Target, an (S)-ureidoglycine aminohydrolase cupin domain-containing protein from Actinomycetes: MPDLPRVVCADVPHLDLGAPATDALACADRELATHAGVSVGLWEAGPGVDTDIEVDELFVVLSGAGTVTFDDGSSVQLRPGALVRLHAGERTRWEITERLRKLYVA

Starting binder, a nanobody: QVQLQESGGGLVQPGGSLRLSCAASGFDSSIRTSSWVRQAPGEGREWVSTIFLRDDNTYYADSVEGRFTIARDNVKNTLYLLMDSLKSDDTAVYYCARGIHGTLVGNLKYWGQGTQVTVSS

Co-folded model of the target and the binder:
Amino acid sequence: MPDLPRVVCADVPHLDLGAPATDALACADRELATHAGVSVGLWEAGPGVDTDIEVDELFVVLSGAGTVTFDDGSSVQLRPGALVRLHAGERTRWEITERLRKLYVA
Amino acid sequence: QVQLQESGGGLVQPGGSLRLSCAASGFDSSIRTSSWVRQAPGEGREWVSTIFLRDDNTYYADSVEGRFTIARDNVKNTLYLLMDSLKSDDTAVYYCARGIHGTLVGNLKYWGQGTQVTVSS
């Protein structure tokens, strides 16, 4: 079995996530590791609006701007440093105004 | 690694029914969702339905709710889409997909090659 590195990613804010999707908010995603049953990765989305049904997840915004609105009517401003909890089954509406990168734990 | 293969597409008259199947092989413990997504000619990918693997809760796009049913068989590792009351607007290539995030199409990690459904008048 190959050894797992101690450093999972040396530069999380700047890691290249590859070519973005041509639809779906021009998303890009790169899973970095699975550790203790939990996945850690990076996700980006460009400006636009789309909806989702979430899984259990925590994420911290690394860069960018936007708003996520939940089905109970509440909303969260997405700014660098925001740490947000998502519950499985929640319907969300994502409005991204500046290409946003998040680090997620799910 | 997970590999997905759809089947069951075909030509059907409006009001008809079809059942799509998606056989899966391989394993990835990070997968949380199993979904159907469709793409009509010249259009973007449209989310259709998702089943959450933890609790089997199901969700549907408004355009198909009440007409389509998603189901899975864990023993056979197979996902199904039962489509009733089909309309011409349902004509598309249907893909099964699995993801580690929710239902946003750009977040789905594994994709099949698709099966064509044509609803013709």

The site is an acidic surface built mostly of strands. The binder's CDR3 meets target D29, W43, D52 and I53, while CDR1, CDR2 and framework side chains gather around target I53 and V55. Residues belong to the binder unless marked "target", and numbering is sequential rather than by an antibody scheme.

Every structure and binding effect here is computed rather than measured. Each trial mutates the parent sequence, meaning the best design so far.

## Trial 1: V105->W/N107->E

In CDR3, V105 grazes target A24, and N107 rests against target W43 and hydrogen-bonds to it. Suppose someone swaps in V105->W/N107->E. Is that an upgrade for binding?

Prediction: No, a large downgrade, with no reliable placement on the target. Added bulk or a negative charge facing an acidic site could be responsible.

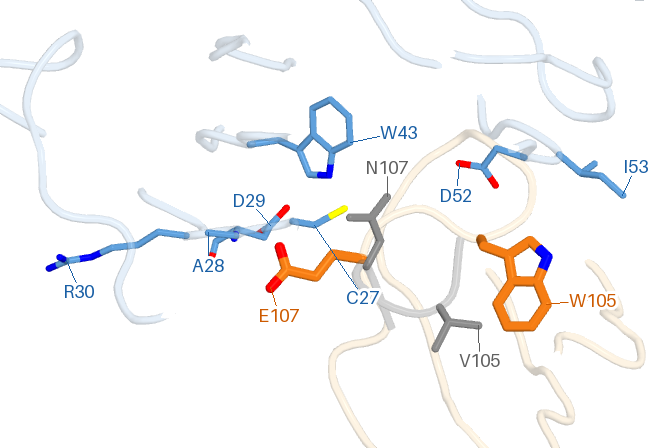
V105->W/N107->E overlaid on the parent's pose near target D29, W43 and D52, with old side chains gray, new ones orange and target residues blue. These views use one predicted model apiece and draw its polar contacts as dashes; a bond that most other predictions lack is treated as absent in the text.

## Trial 2: F52->R

F52 in CDR2 lies against target I53, E54, V55 and A88. Any binding benefit from F52->R?

Prediction: None. It is a severe liability, and the binder's placement becomes uncertain. A flexible, charged side chain probably cannot cover this largely nonpolar patch as the ring does.

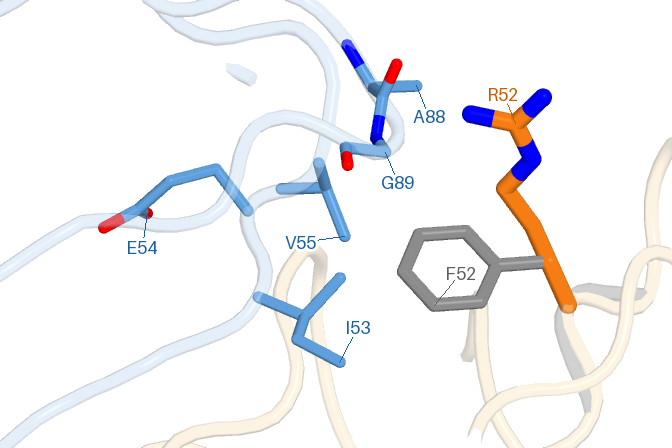
F52->R overlaid on the parent's pose, beside target I53, E54 and V55.

## Trial 3: T103->Q

T103 in CDR3 hydrogen-bonds to target D52 and I53 through both side chain and backbone. What does T103->Q do to the interaction?

Prediction: It loosens it. Q103 touches both residues but keeps only the backbone bond to target D52, and F52, R54 and H101 each lose a contact. A longer side chain may seat the loop less well than compact, branched threonine.

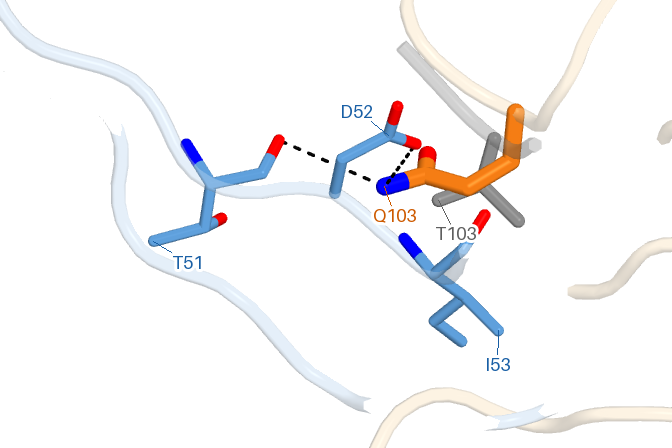
T103->Q beside target T51, D52 and I53.

## Trial 4: H101->Y

H101 in CDR3 hydrogen-bonds to target D29 and E57 and leans on target Y104. Would H101->Y be an upgrade?

Prediction: No, a downgrade. Tyrosine makes only glancing contacts, and T103 loses its backbone pairing with target I53. The larger ring seems unable to match histidine's bonding geometry.

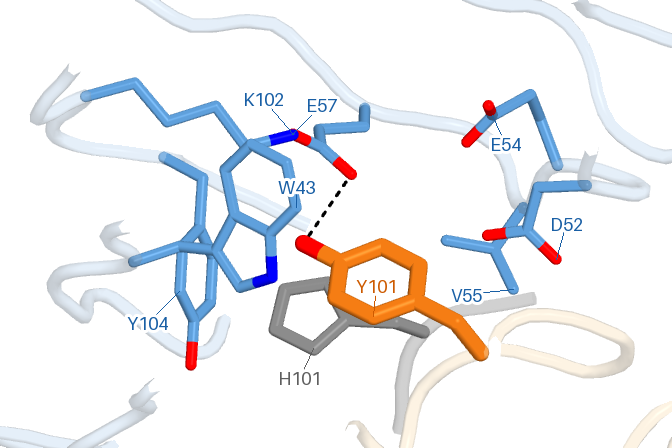
H101->Y among target W43, E57 and Y104.

## Trial 5: I100->W/L104->N

In CDR3, I100 skims target D29, E31, V55 and Y104, while L104 sits against target A24, D50 and D52. Any benefit from I100->W/L104->N?

Prediction: None, the pair is a liability. W100 meets target A28 and D29, and N104 hydrogen-bonds to target D50 but lacks leucine's backbone bond to target D52. Either tryptophan's bulk or the loss of nonpolar surface at 104 may outweigh the new contacts.

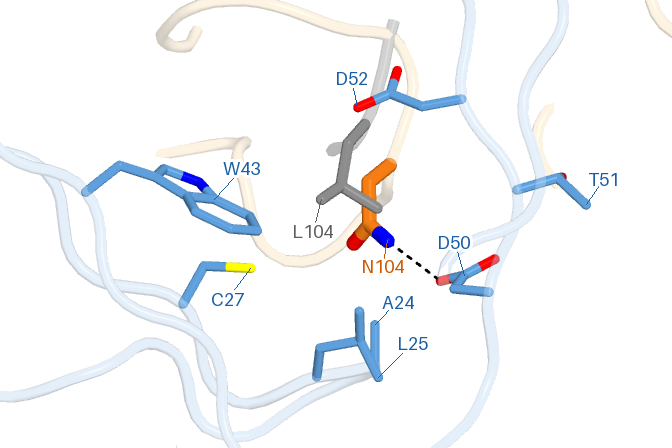
L104->N near target A24, D50 and D52.

## Trial 6: N107->F

N107 hydrogen-bonds to target W43. What does N107->F do to the interaction?

Prediction: The interaction loosens. The ring spreads over target C27, A28, D29 and W43, but broader contact apparently cannot replace the hydrogen bond.

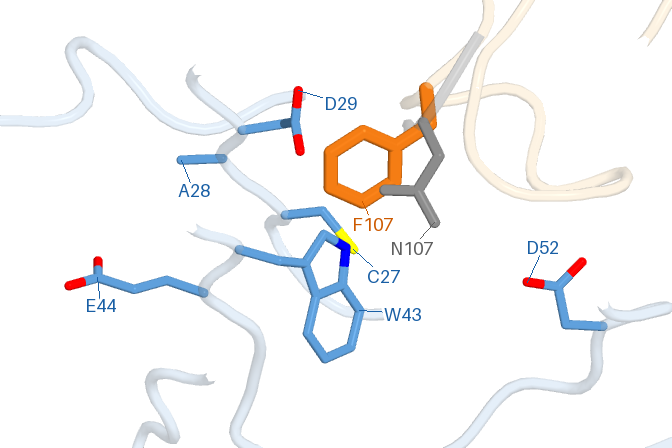
N107->F beside target C27, D29 and W43.

## Trial 7: R54->H

R54 in CDR2 forms a salt bridge with target D56. Is R54->H an upgrade?

Prediction: No, more of a wash, so the parent sequence stays. H54 merely brushes target A88, suggesting that the bridge contributes little.

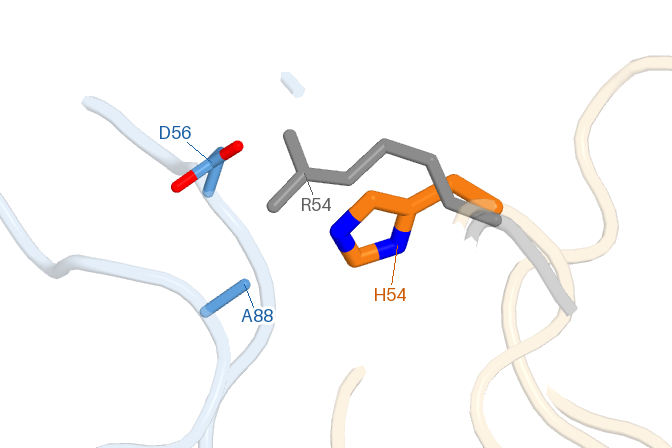
R54->H near target D56 and A88.

## Trial 8: H101->R

H101 links two carboxylates, target D29 and E57. Any binding benefit from H101->R?

Prediction: None. It is a liability. Arginine forms salt bridges with both, but approaches positively charged target K102, and T103 loses its backbone pairing with target I53. Repulsion and extra length likely outweigh the bridges.

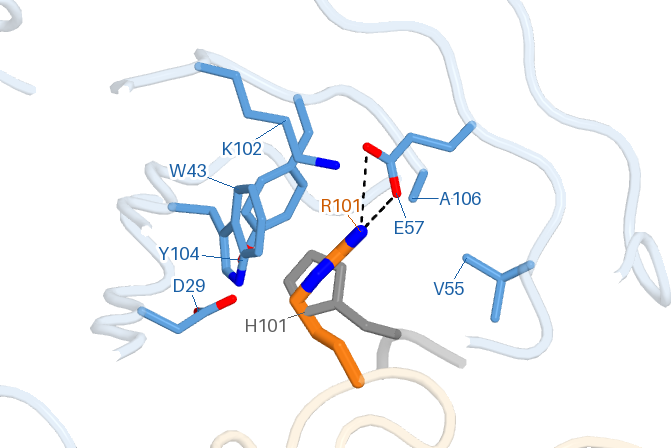
H101->R among target D29, E57 and K102.

## Trial 9: R32->I/T103->Y

R32 in CDR1 touches target V55, and T103 bonds to target D52 and I53. How does R32->I/T103->Y affect the interaction?

Prediction: It weakens it. I32 still touches target V55, but Y103 retains only the backbone bond to target D52, and both it and F52 lose contact with target I53. Tyrosine looks the likelier cause, though the mutations are not separated.

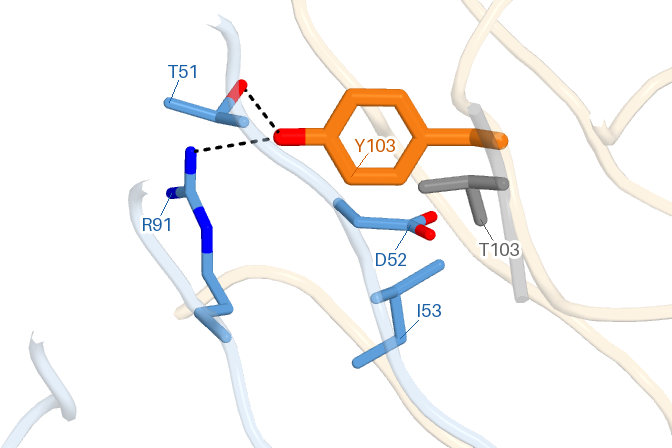
T103->Y near target D52, I53 and R91.

## Trial 10: G102->I

G102 in CDR3 lightly touches target D52, I53 and V55. Suppose G102->I goes in. Is that an upgrade?

Prediction: No, a downgrade, without a dependable bound arrangement. The loop may need glycine's small size or backbone freedom here.

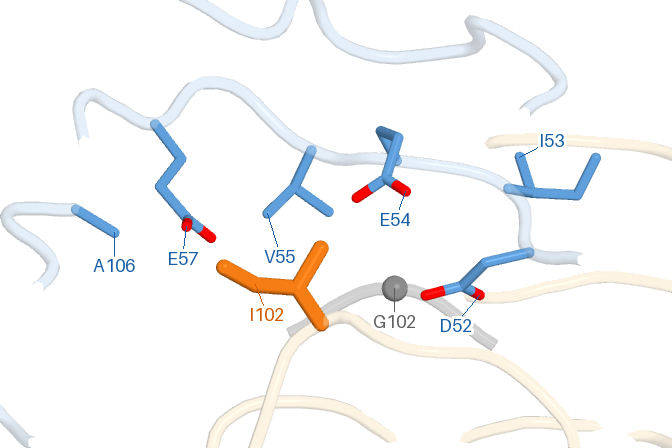
G102->I beside target D52, I53 and V55.

## Trial 11: T103->I/L104->M

T103 bonds to target D52 and I53, and L104 contacts target A24, D50 and D52. Any benefit from T103->I/L104->M?

Prediction: Yes, a benefit, and both mutations enter the parent sequence. Both residues keep their backbone bonds to target D52. I103 lies against target D52 and I53, M104 reaches target L25 and W94, and S30 gains a hydrogen bond to target E31. Isoleucine may preserve threonine's branched shape, despite losing its other hydrogen bonds, while flexible methionine finds more nonpolar surface. Neither can be credited alone.

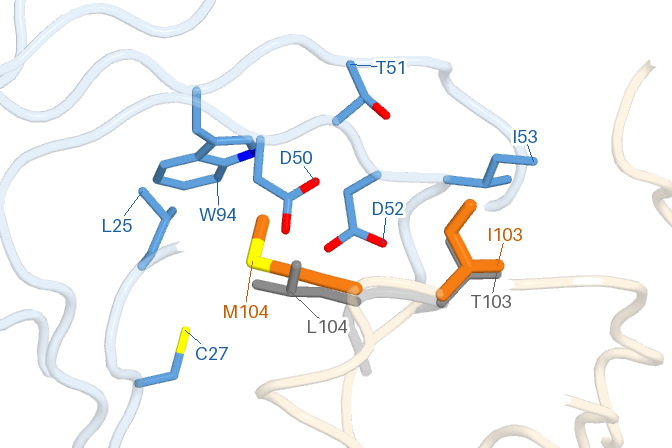
T103->I/L104->M among target L25, D52, I53 and W94.

## Trial 12: S29->F

S29 in CDR1 grazes target T34. What does S29->F do to the interaction?

Prediction: It tightens it, and F29 is carried forward. The ring has no consistent target contact in this model, so the contacts leave the gain unexplained.

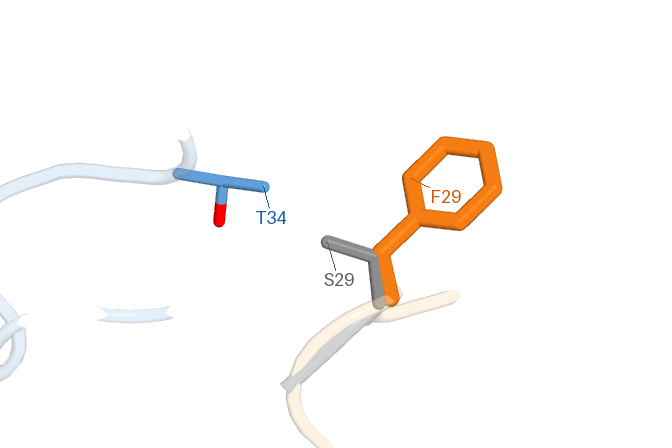
S29->F near target T34.

## Trial 13: R54->Q/V105->I

R54 now only brushes target D56, and V105 rests on target D23. Would R54->Q/V105->I be an upgrade?

Prediction: No, about even, and neither is kept. Q54 hydrogen-bonds to target D56 and I105 maintains valine's contact, so both positions seem to tolerate modest changes.

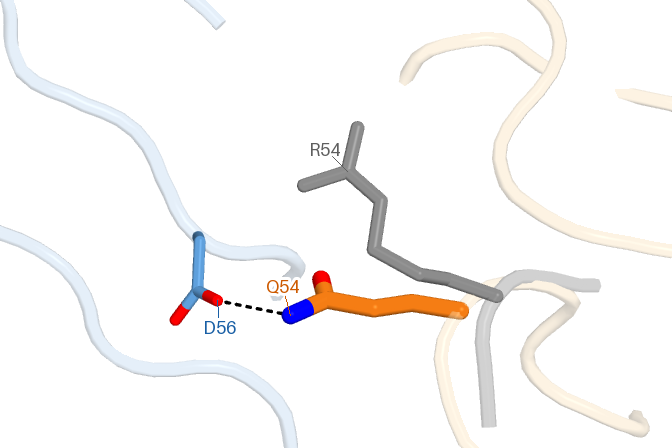
R54->Q beside target D56.

## Trial 14: Y59->D/V105->K

Y59 in CDR2 covers target I53, and V105 touches target D23. Any benefit from Y59->D/V105->K?

Prediction: None. The pair is a major liability and yields no trustworthy bound structure. Replacing a ring with a carboxylate beside nonpolar target I53 is a plausible cause, but lysine may contribute.

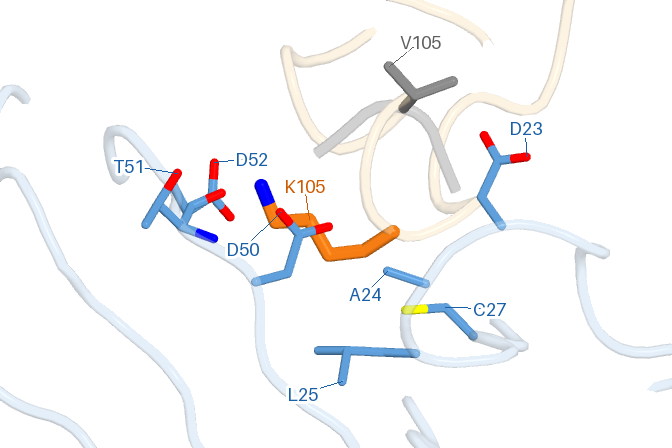
V105->K overlaid on the parent's pose, near target D23, A24 and L25.

## Trial 15: M104->F/G106->R

In CDR3, M104 nestles among target L25, D50, T51, D52 and W94, while G106 skims target A21, D23 and C27. What does M104->F/G106->R do to the interaction?

Prediction: It loosens it greatly. F104 loses target L25, D50 and W94, R106 only grazes target C27, and S30 loses its bond to target E31. The rigid ring may not fit where methionine does, or replacing glycine may distort the loop.

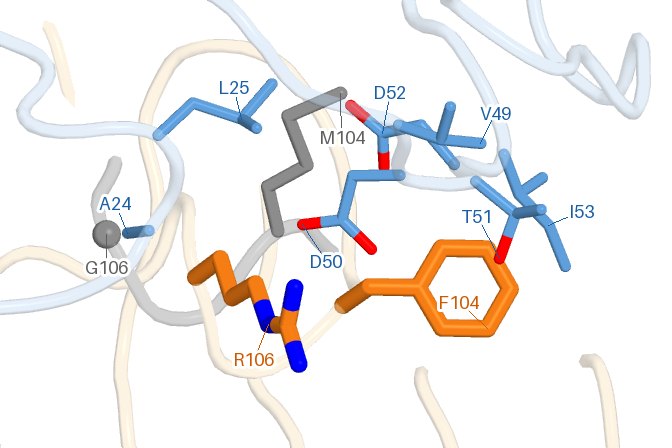
M104->F/G106->R near target L25, T51 and D52.

## Trial 16: L108->F

L108 in CDR3 makes no lasting contact with the target. Is L108->F an upgrade?

Prediction: Yes, an upgrade, and it joins the parent sequence. F108 also stays off the target, and H101 loses its bond to target E57. The contacts do not explain the gain, although the ring might support the loop's shape.

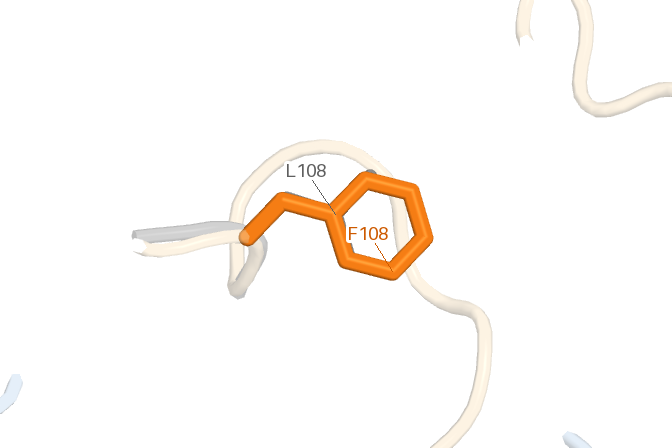
L108->F, with no target residue close enough to draw.

## Trial 17: I100->W

I100 now sits against target E31. Any benefit from I100->W alone?

Prediction: None, it is a serious liability. W100 contacts target D29 instead, S30 loses its bond to target E31, and R32 leaves target V55. The bulky indole probably disturbs how CDR1 meets the target.

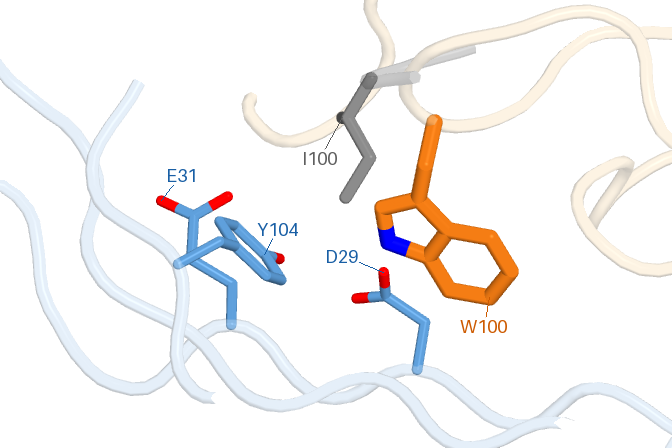
I100->W among target D29, E31 and Y104.

## Trial 18: F29->S

In the current parent sequence, F29 lies against target T34 and G37. What does the reversion F29->S do to the interaction?

Prediction: It loosens it, so F29 stays. Serine makes no steady contact, and the return of R54's salt bridge to target D56 does not compensate. The ring likely supplies useful packing.

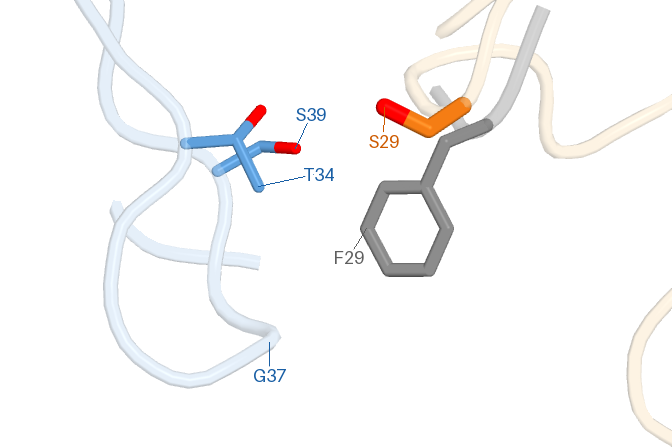
F29->S near target T34, G37 and S39.

## What the target wants

The best design carries S29->F/T103->I/L104->M/L108->F. It is predicted to bind far better than the start, with a confidently modelled interface.

Final sequence: QVQLQESGGGLVQPGGSLRLSCAASGFDFSIRTSSWVRQAPGEGREWVSTIFLRDDNTYYADSVEGRFTIARDNVKNTLYLLMDSLKSDDTAVYYCARGIHGIMVGNFKYWGQGTQVTVSS

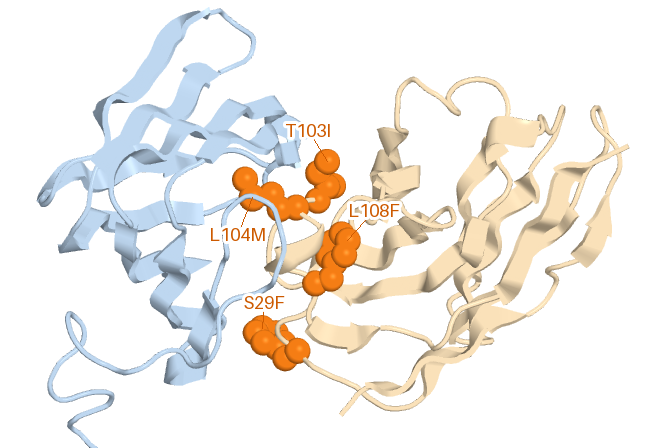
The final complex, with the target pale blue, the binder pale orange and side chains that differ from the start as orange spheres.

The predictions favor a CDR3 fitted closely around target D52 and I53: glycine at 102, a compact branched residue at 103, and flexible, nonpolar methionine at 104 reaching target L25 and W94. On either side, they favor modest polar side chains, with H101 bonding to target D29 and N107 to target W43.

They also favor aromatic rings at 52 and 59 over target I53, at 29 against target T34 and G37, and at 108 for reasons the contacts do not reveal. W47 on target I53 and the salt bridge from K109 to target E31 appear in both the starting and final models but are untested, while position 54 is tolerant.

They disfavor tryptophan at 100, larger residues at 101 and 102, long or aromatic ones at 103, phenylalanine at 107, and charges in place of the CDR2 rings. Although the site is acidic, no trial that adds positive charge improves predicted binding.